The target is the DUF4375 domain-containing protein from Actinoplanes.

Target sequence: MNGLDTIWNQACDYGADGEVPQGTPPGIEHLASLLRVYNSAMGGGLGFALEVNEPFRVRNAIIALRYFELGEAADFLQDVLDRSLNGESPDSLPSDEDFHRLVDDGPNPISRAFKAKAAKVPADFSRQ

Starting nanobody, numbered sequentially along the chain: EVQLVESGGGLVQAGGSLRLSCVASGITVSTHPLAWYRQPPGNERDWVATIRGDKTRYADSVKGRFTVSRDNAKNTLYLQMNSLEPEDTATYYCWDYKDFIWGQGTLVTVSS

Predicted structure:
């Protein structure tokens, strides 16, 4: 058991809270923002995720996807957000299946990207 | 205040069955999209199943073996787990998508 699994699960809780405590490392804050929206999308679909998450939270998840070097998923989610804000029906948005292909490859591609980023930039995941 | 409390976890042999319960307070289970997640030991919390209205969705790894349901009279969400495998060993969490609330979790251990 290593500290990365602890960080992942803490980010799940922070994402649920919708905020992080003062002093939270930036990599953990990105992961929290991402997991809030990702968990909504995995369970209820992208239309539902956009329904229950304010646009700024979706934008923060997109930033987090880019931070974790998941640019294709970030572009996909950005397109979905833009179309939703332009008034397109949730039923007309790109399919959840297409998004899941980008982020649901067991093991979880987000988990893999998080671990890679934490190895590459450990300071972003260490408390001060 | 919204609260979700999981129960029904325990030790079970591979091939066995177990039913988990998630009792809700502060919300009505019939009007909230709810889910089960699980966290295997030393691993990340992963999605298992969702119920939203009369629609259900399942992770590929549990499809055909697990069934999510609810009992509105008891304000309770259920996860029926059949044909359990050692890889199903995890702490199982209930999740409320509308209020963004996790339960405390209940441990399921599947021995071979």
């Amino acid at each position: 058991m290593n500290g990365l699994d602890t960080i992942w699960n803490q980010a799940c809780d922070y994402g649920a809270d919708g905020e992080v405590p003062q002093g939270t490392p930036p990599g953990i804050e990105h992961l929290a923002s991402l997991l809030r929206v990702y968990n909504s999308a995995m369970g209820g679909g992208l239309g539902f995720a956009l329904e229950v998450n304010e646009p700024f939270r979706v934008r923060n998840a997109i930033i987090a996807l880019r931070y974790f070097e998941l640019g294709e998923a970030a572009d996909f989610l950005q397109d979905v957000l833009d179309r939703s804000l332009n008034g397109e029906s949730p039923d007309s948005l790109p399919s959840d299946e297409d998004f899941h292909r980008l982020v649901d490859d067991g093991p979880n591609p987000i988990s893999r990207a998080f671990k890679a980023k934490a190895a590459k930039v450990p300071a972003d995941f260490s408390r001060q | 205040e919204v609260q979700l409390v999981e129960s029904g976890g325990g030790l079970v042999q591979a091939g066995g069955s177990l039913r988990l319960s998630c009792v809700a307070s502060g919300i009505t289970v019939s009007t909230h999209p709810l889910a089960w997640y699980r966290q295997p030991p030393g691993n990340e919390r992963d999605w298992v199943a969702t119920i939203r209205g009369d629609k259900t969705r399942y992770a590929d790894s549990v499809k055909g073996r697990f069934t999510v349901s609810r009992d509105n009279a008891k304000n309770t969400l259920y996860l029926q787990m059949n044909s359990l495998e050692p890889e199903d060993t995890a702490t199982y969490y209930c999740w409320d998508y509308k209020d963004f609330i996790w339960g405390q979790g209940t441990l399921v251990t599947v021995s071979s």

All structures and binding effects described here are computed, not measured.

## Variant 1: positions 97 and 100

What happens when the nanobody's CDR3 loop takes the swaps Y97F and F100I?

Prediction: The pair greatly weakens binding in the model. Tyr97 lay against target Asn39, Ser40, Gly43 and Phe48 and hydrogen-bonded to the Gly43 backbone, while Phe100 met target Ala16, Arg36 and Val52. Losing a hydroxyl and a ring could disturb both patches, but the variant cannot be placed reliably.

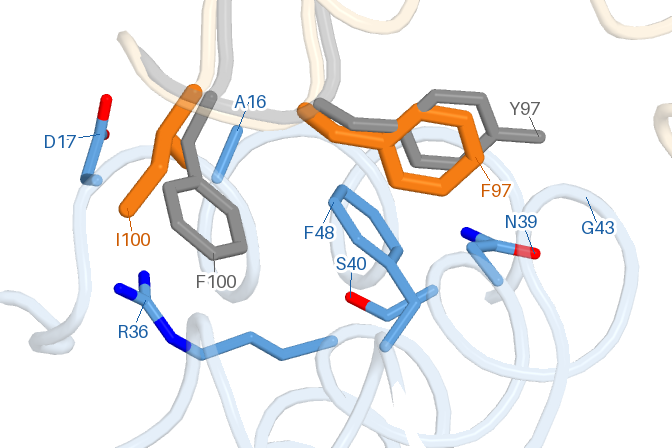
Y97F and F100I overlaid on the earlier pose near target Ala16, Arg36 and Phe48, with old side chains gray, new ones orange and target residues blue. Here and below, any dashes link polar atoms that lie close in one sampled model; the text follows the consensus of the predictions, so the two can differ.

## Variant 2: positions 33 and 57

How about P33H in CDR1 with R57K in CDR2?

Prediction: Binding is expected to stay about the same. Like proline, His33 rests against target Phe48. Arg57 only grazed target Ala41 through Gly45 and His100, and Lys57 grazes just Met42, so perhaps little was at stake. Binder Arg52 loses its contact with Phe48. The starting design remains the baseline.

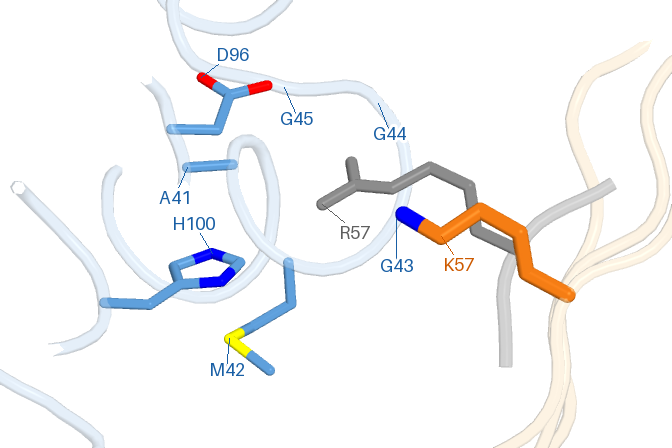
R57K beside target Met42, Gly43 and His100.

## Variant 3: positions 97 and 100

What if these CDR3 sites receive polar side chains, Y97R and F100S?

Prediction: This variant is expected to be a much weaker binder. No dependable pose emerges. Arginine would put a charge beside target Phe48, and serine is probably too small to cover target Ala16 and Val52.

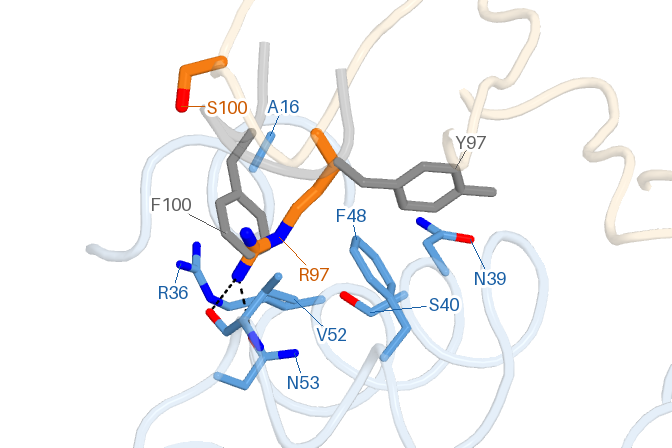
Y97R and F100S near target Ala16, Phe48 and Val52.

## Variant 4: positions 95 and 100

How does CDR3 respond to W95N and F100P?

Prediction: The variant underperforms in silico. Binder Trp95 and Phe100 both touched target Ala16, so the swaps remove two rings from one patch. Proline may also constrain the loop, though the pose is too uncertain to tell.

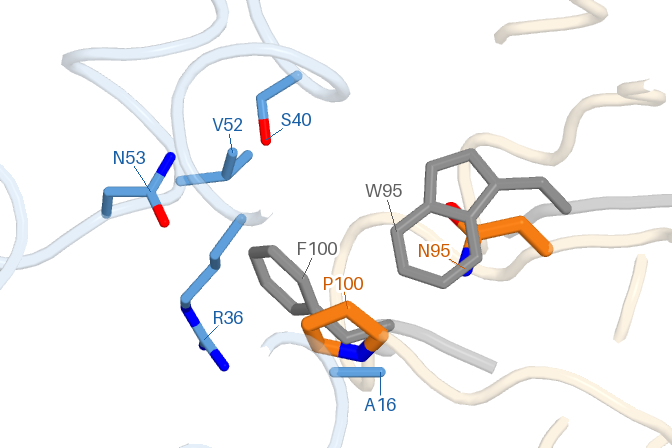
W95N and F100P near target Ala16, Arg36 and Val52.

## Variant 5: positions 52 and 97

What comes of R52S in CDR2 and Y97W in CDR3?

Prediction: Together they are predicted to diminish binding sharply. Binder Arg52 had a salt bridge to target Glu51, a hydrogen bond to the Gly44 backbone and contact with Phe48. Serine lacks that reach, and tryptophan may crowd target Gly43. Without a reliable pose, neither explanation is established.

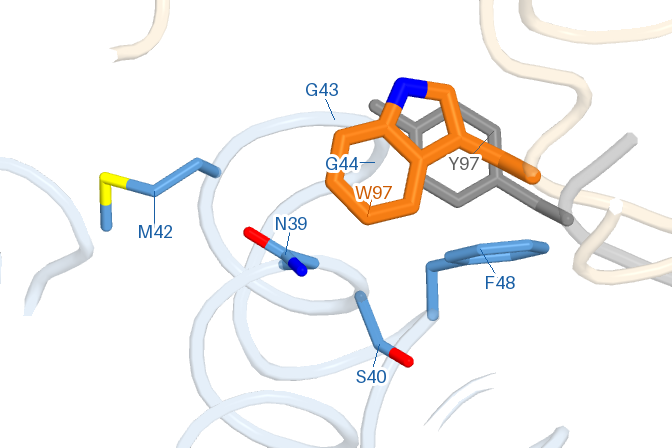
Y97W near target Asn39, Gly43 and Phe48.

## Variant 6: positions 33 and 52

Suppose the binder takes P33D and R52K?

Prediction: Affinity is expected to fall. Lysine keeps the positive charge that paired with target Glu51, but aspartate would set a carboxylate where proline met the nonpolar ring of target Phe48. That mismatch is only a guess, as the placement is uncertain.

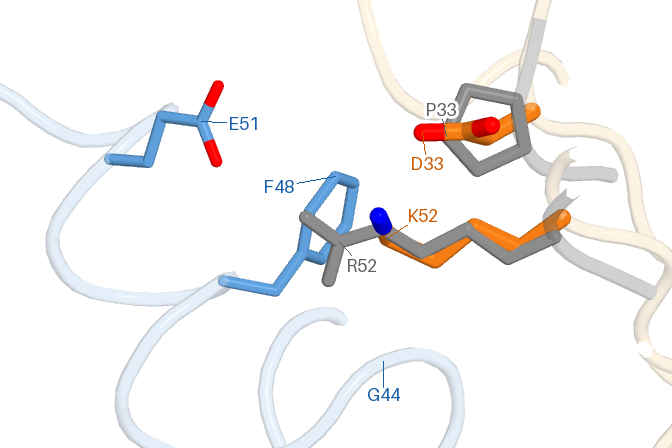
P33D and R52K near target Gly44, Phe48 and Glu51.

## Variant 7: positions 33 and 100

What do P33S and F100L do?

Prediction: They are predicted to weaken binding greatly, and no trustworthy pose results. Serine offers target Phe48 less nonpolar surface than proline did. Leucine stays hydrophobic but may be too short to span target Ala16, Arg36 and Val52.

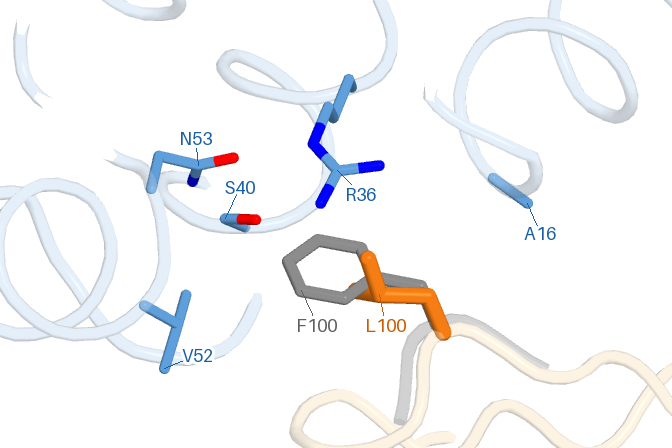
F100L overlaid on the earlier pose near target Ala16, Arg36 and Val52.

## Variant 8: positions 52 and 97

What follows from a charge reversal, R52E, combined with Y97L?

Prediction: The pair is predicted to boost binding greatly. Glu52 makes no lasting target contact, giving up all of arginine's interactions. Leu97 keeps target Gly43 and Phe48 but loses the tyrosine's hydrogen bond and its contacts with Asn39 and Ser40.

Elsewhere, binder Tyr37 gains a hydrogen bond to the target Gly43 backbone, the binder Gly42 backbone gains one to target Asp5, and binder Arg45 one to target Asn9. Binder Glu44 loses its salt bridge to target Lys115. The smaller leucine may let the framework settle better, but neither swap is tested alone. Both enter the baseline.

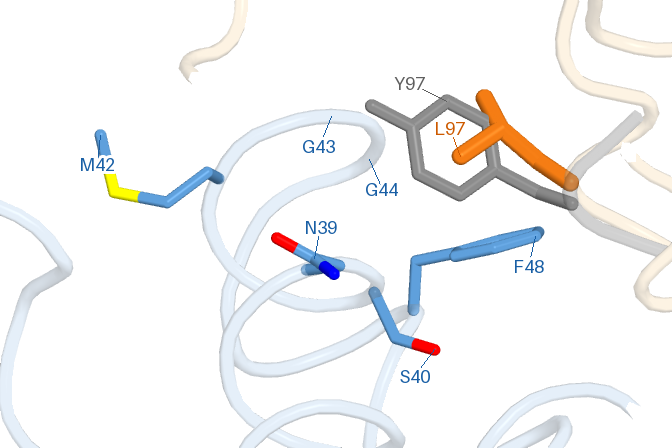
Y97L beside target Asn39, Gly43 and Phe48.

## Variant 9: positions 50 and 97

What if T50P in CDR2 accompanies a return to tyrosine, L97Y?

Prediction: The variant badly underperforms the new baseline in silico, with no settled pose. Binder Thr50 hydrogen-bonded to the target Gly43 backbone. Proline cannot donate that bond and may distort the strand, so the loss cannot be pinned on tyrosine.

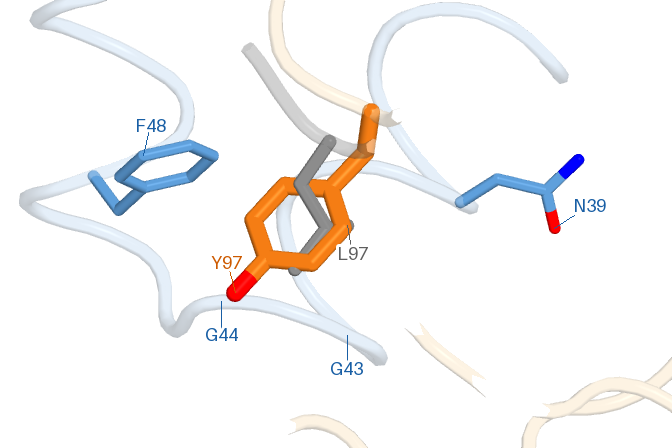
L97Y overlaid on the earlier pose near target Gly43 and Phe48.

## Variant 10: positions 33 and 97

How do P33E and L97F fare?

Prediction: A much weaker binder is expected. Binder Pro33 and Leu97 both leaned on target Phe48. A charge on one side and a bulkier ring on the other might spoil that fit, although the model yields no credible pose.

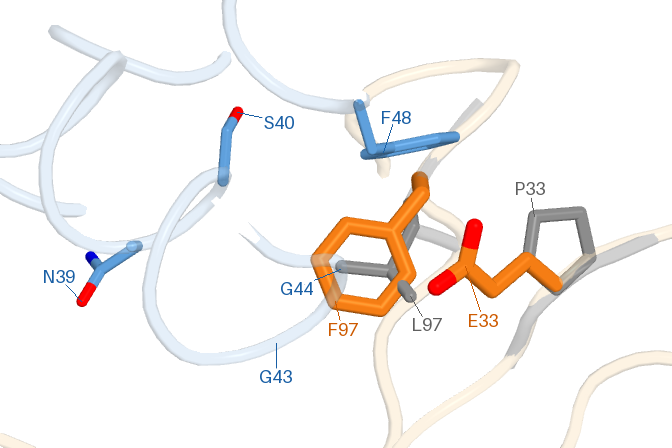
P33E and L97F overlaid on the earlier pose near target Gly43 and Phe48.

## Variant 11: positions 97 and 100

Do two hydrophobic swaps, L97I and F100L, make a difference?

Prediction: They are expected to reduce affinity substantially. Ile97 retains target Gly43 and Phe48 and adds Gly44. In this baseline, Phe100 reaches target Ala16, Arg36, Val52 and Asn53, whereas Leu100 meets only Arg36. Binder Trp47 also loses target Gly43. These losses seem to outweigh binder Glu44's restored salt bridge and binder Lys98's added contact with Phe48.

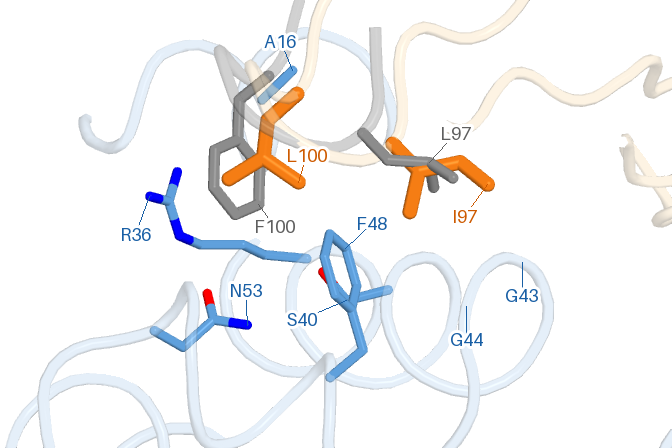
L97I and F100L near target Ala16, Arg36, Gly43 and Phe48.

## Variant 12: positions 97 and 100

And L97F paired with F100N?

Prediction: Modelled binding weakens greatly. Phe97 adds target Ser40 to Gly43 and Phe48. Asn100 keeps target Arg36 and hydrogen-bonds to the Gly15 backbone, but leaves Ala16, Val52 and Asn53. The binder also loses hydrogen bonds to target Asp5, Asn9 and Met42. One new polar bond apparently cannot repay all this.

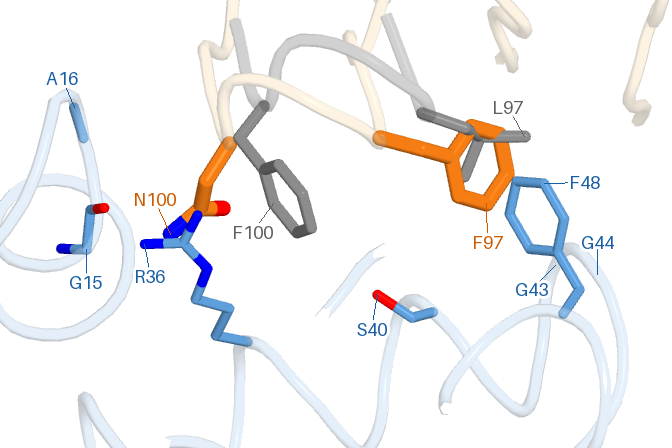
L97F and F100N near target Gly15, Arg36, Ser40 and Phe48.

## Variant 13: positions 98 and 100

What is the effect of K98R with F100L in CDR3?

Prediction: The combination is predicted to diminish binding. Lys98 only brushed target Phe48, while Arg98 lies against it and forms a salt bridge with target Glu51. Binder Glu44 regains target Lys115. Yet Leu100 again touches only target Arg36, suggesting that nonpolar coverage here matters more than the added charge pairs.

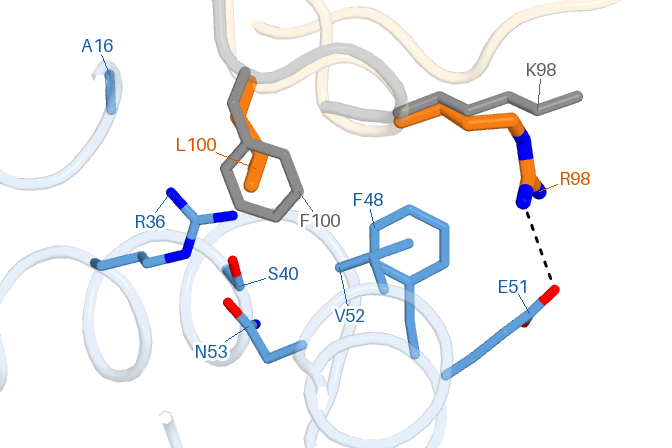
K98R and F100L near target Arg36, Phe48 and Glu51.

## Variant 14: positions 50 and 57

How does CDR2 take T50I and R57Y?

Prediction: This variant is predicted to weaken binding sharply. Ile50 touches target Gly43 but lacks threonine's hydroxyl for hydrogen bonding. Arg57, which in this baseline bonds to the target Met42 and Gly43 backbones, becomes a tyrosine with no stable contact. Binder Tyr37 also loses its bonds to target Asn39 and Gly43. This exposed backbone likely needs polar partners.

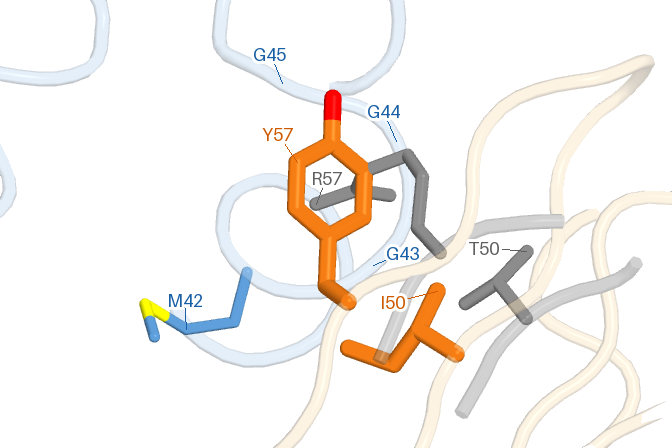
T50I and R57Y beside target Met42, Gly43 and Gly44.

## Variant 15: positions 95 and 100

What about W95F and F100M in CDR3?

Prediction: The variant outperforms the baseline in silico. Phe95 gives up tryptophan's contact with target Ala16 and finds no lasting replacement. Met100 loses target Asn53 but holds Ala16, Arg36 and Val52, perhaps because its flexible, unbranched chain reaches where leucine does not. Binder Asp46 now lies near the like-charged target Asp104. These contacts do not explain the gain, and both swaps join the baseline.

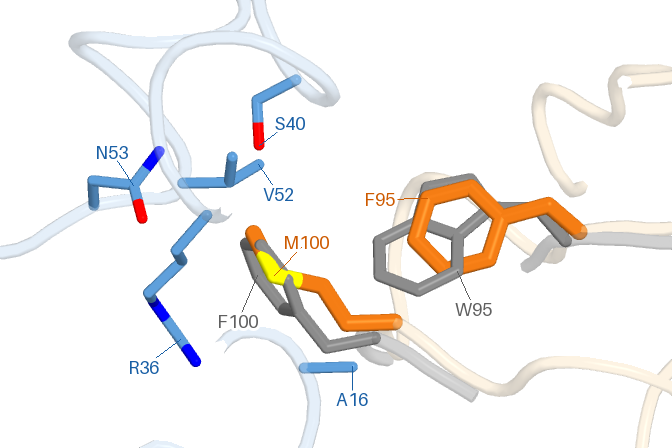
F100M and W95F near target Ala16, Arg36 and Val52.

## Variant 16: positions 57 and 100

Where do R57H and M100G lead?

Prediction: They are expected to reduce affinity greatly, leaving the pose unresolved. Histidine is probably too short for arginine's bonds to the target Met42 and Gly43 backbones, and glycine has no side chain to cover target Ala16, Arg36 and Val52.

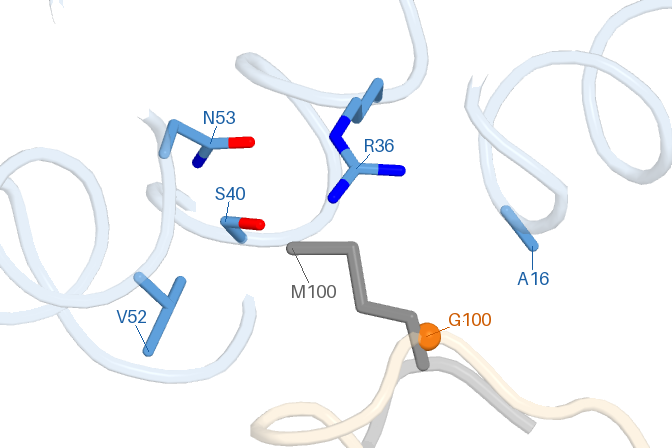
M100G near target Ala16, Arg36 and Val52.

## What the target wants

The best design is variant 15, carrying R52E, W95F, Y97L and F100M. It is expected to be a much stronger binder than the start, and its modelled interface is confident.

Final sequence: EVQLVESGGGLVQAGGSLRLSCVASGITVSTHPLAWYRQPPGNERDWVATIEGDKTRYADSVKGRFTVSRDNAKNTLYLQMNSLEPEDTATYYCFDLKDMIWGQGTLVTVSS

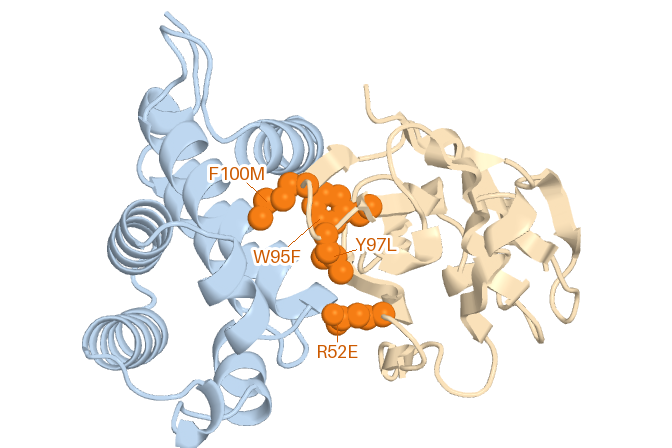
The final complex, with the target pale blue, the binder pale orange and side chains that differ from the start as orange spheres.

The predictions favor two hydrophobic anchors in CDR3: leucine at 97 against target Gly43 and Phe48, assisted by binder Pro33, and methionine or phenylalanine at 100 across target Ala16, Arg36 and Val52. They also favor hydrogen-bond donors, binder Tyr37, Thr50 and Arg57, facing the target backbone at Asn39, Met42 and Gly43.

The framework, never swapped, supplies further contacts. Binder Gln39 hydrogen-bonds to target Asn9, Glu44 to target Ser111 and Trp102 to the target Cys12 backbone, while binder Trp47 covers target Met42 and Gly43.

Since every swap came with a partner, the cautions are tentative. The predictions argue against acidic residues at binder position 33, shorter or polar side chains at 100, a ring at 97 once leucine is in place, and removing the donors at 50 and 57. A salt bridge to target Glu51 appears dispensable.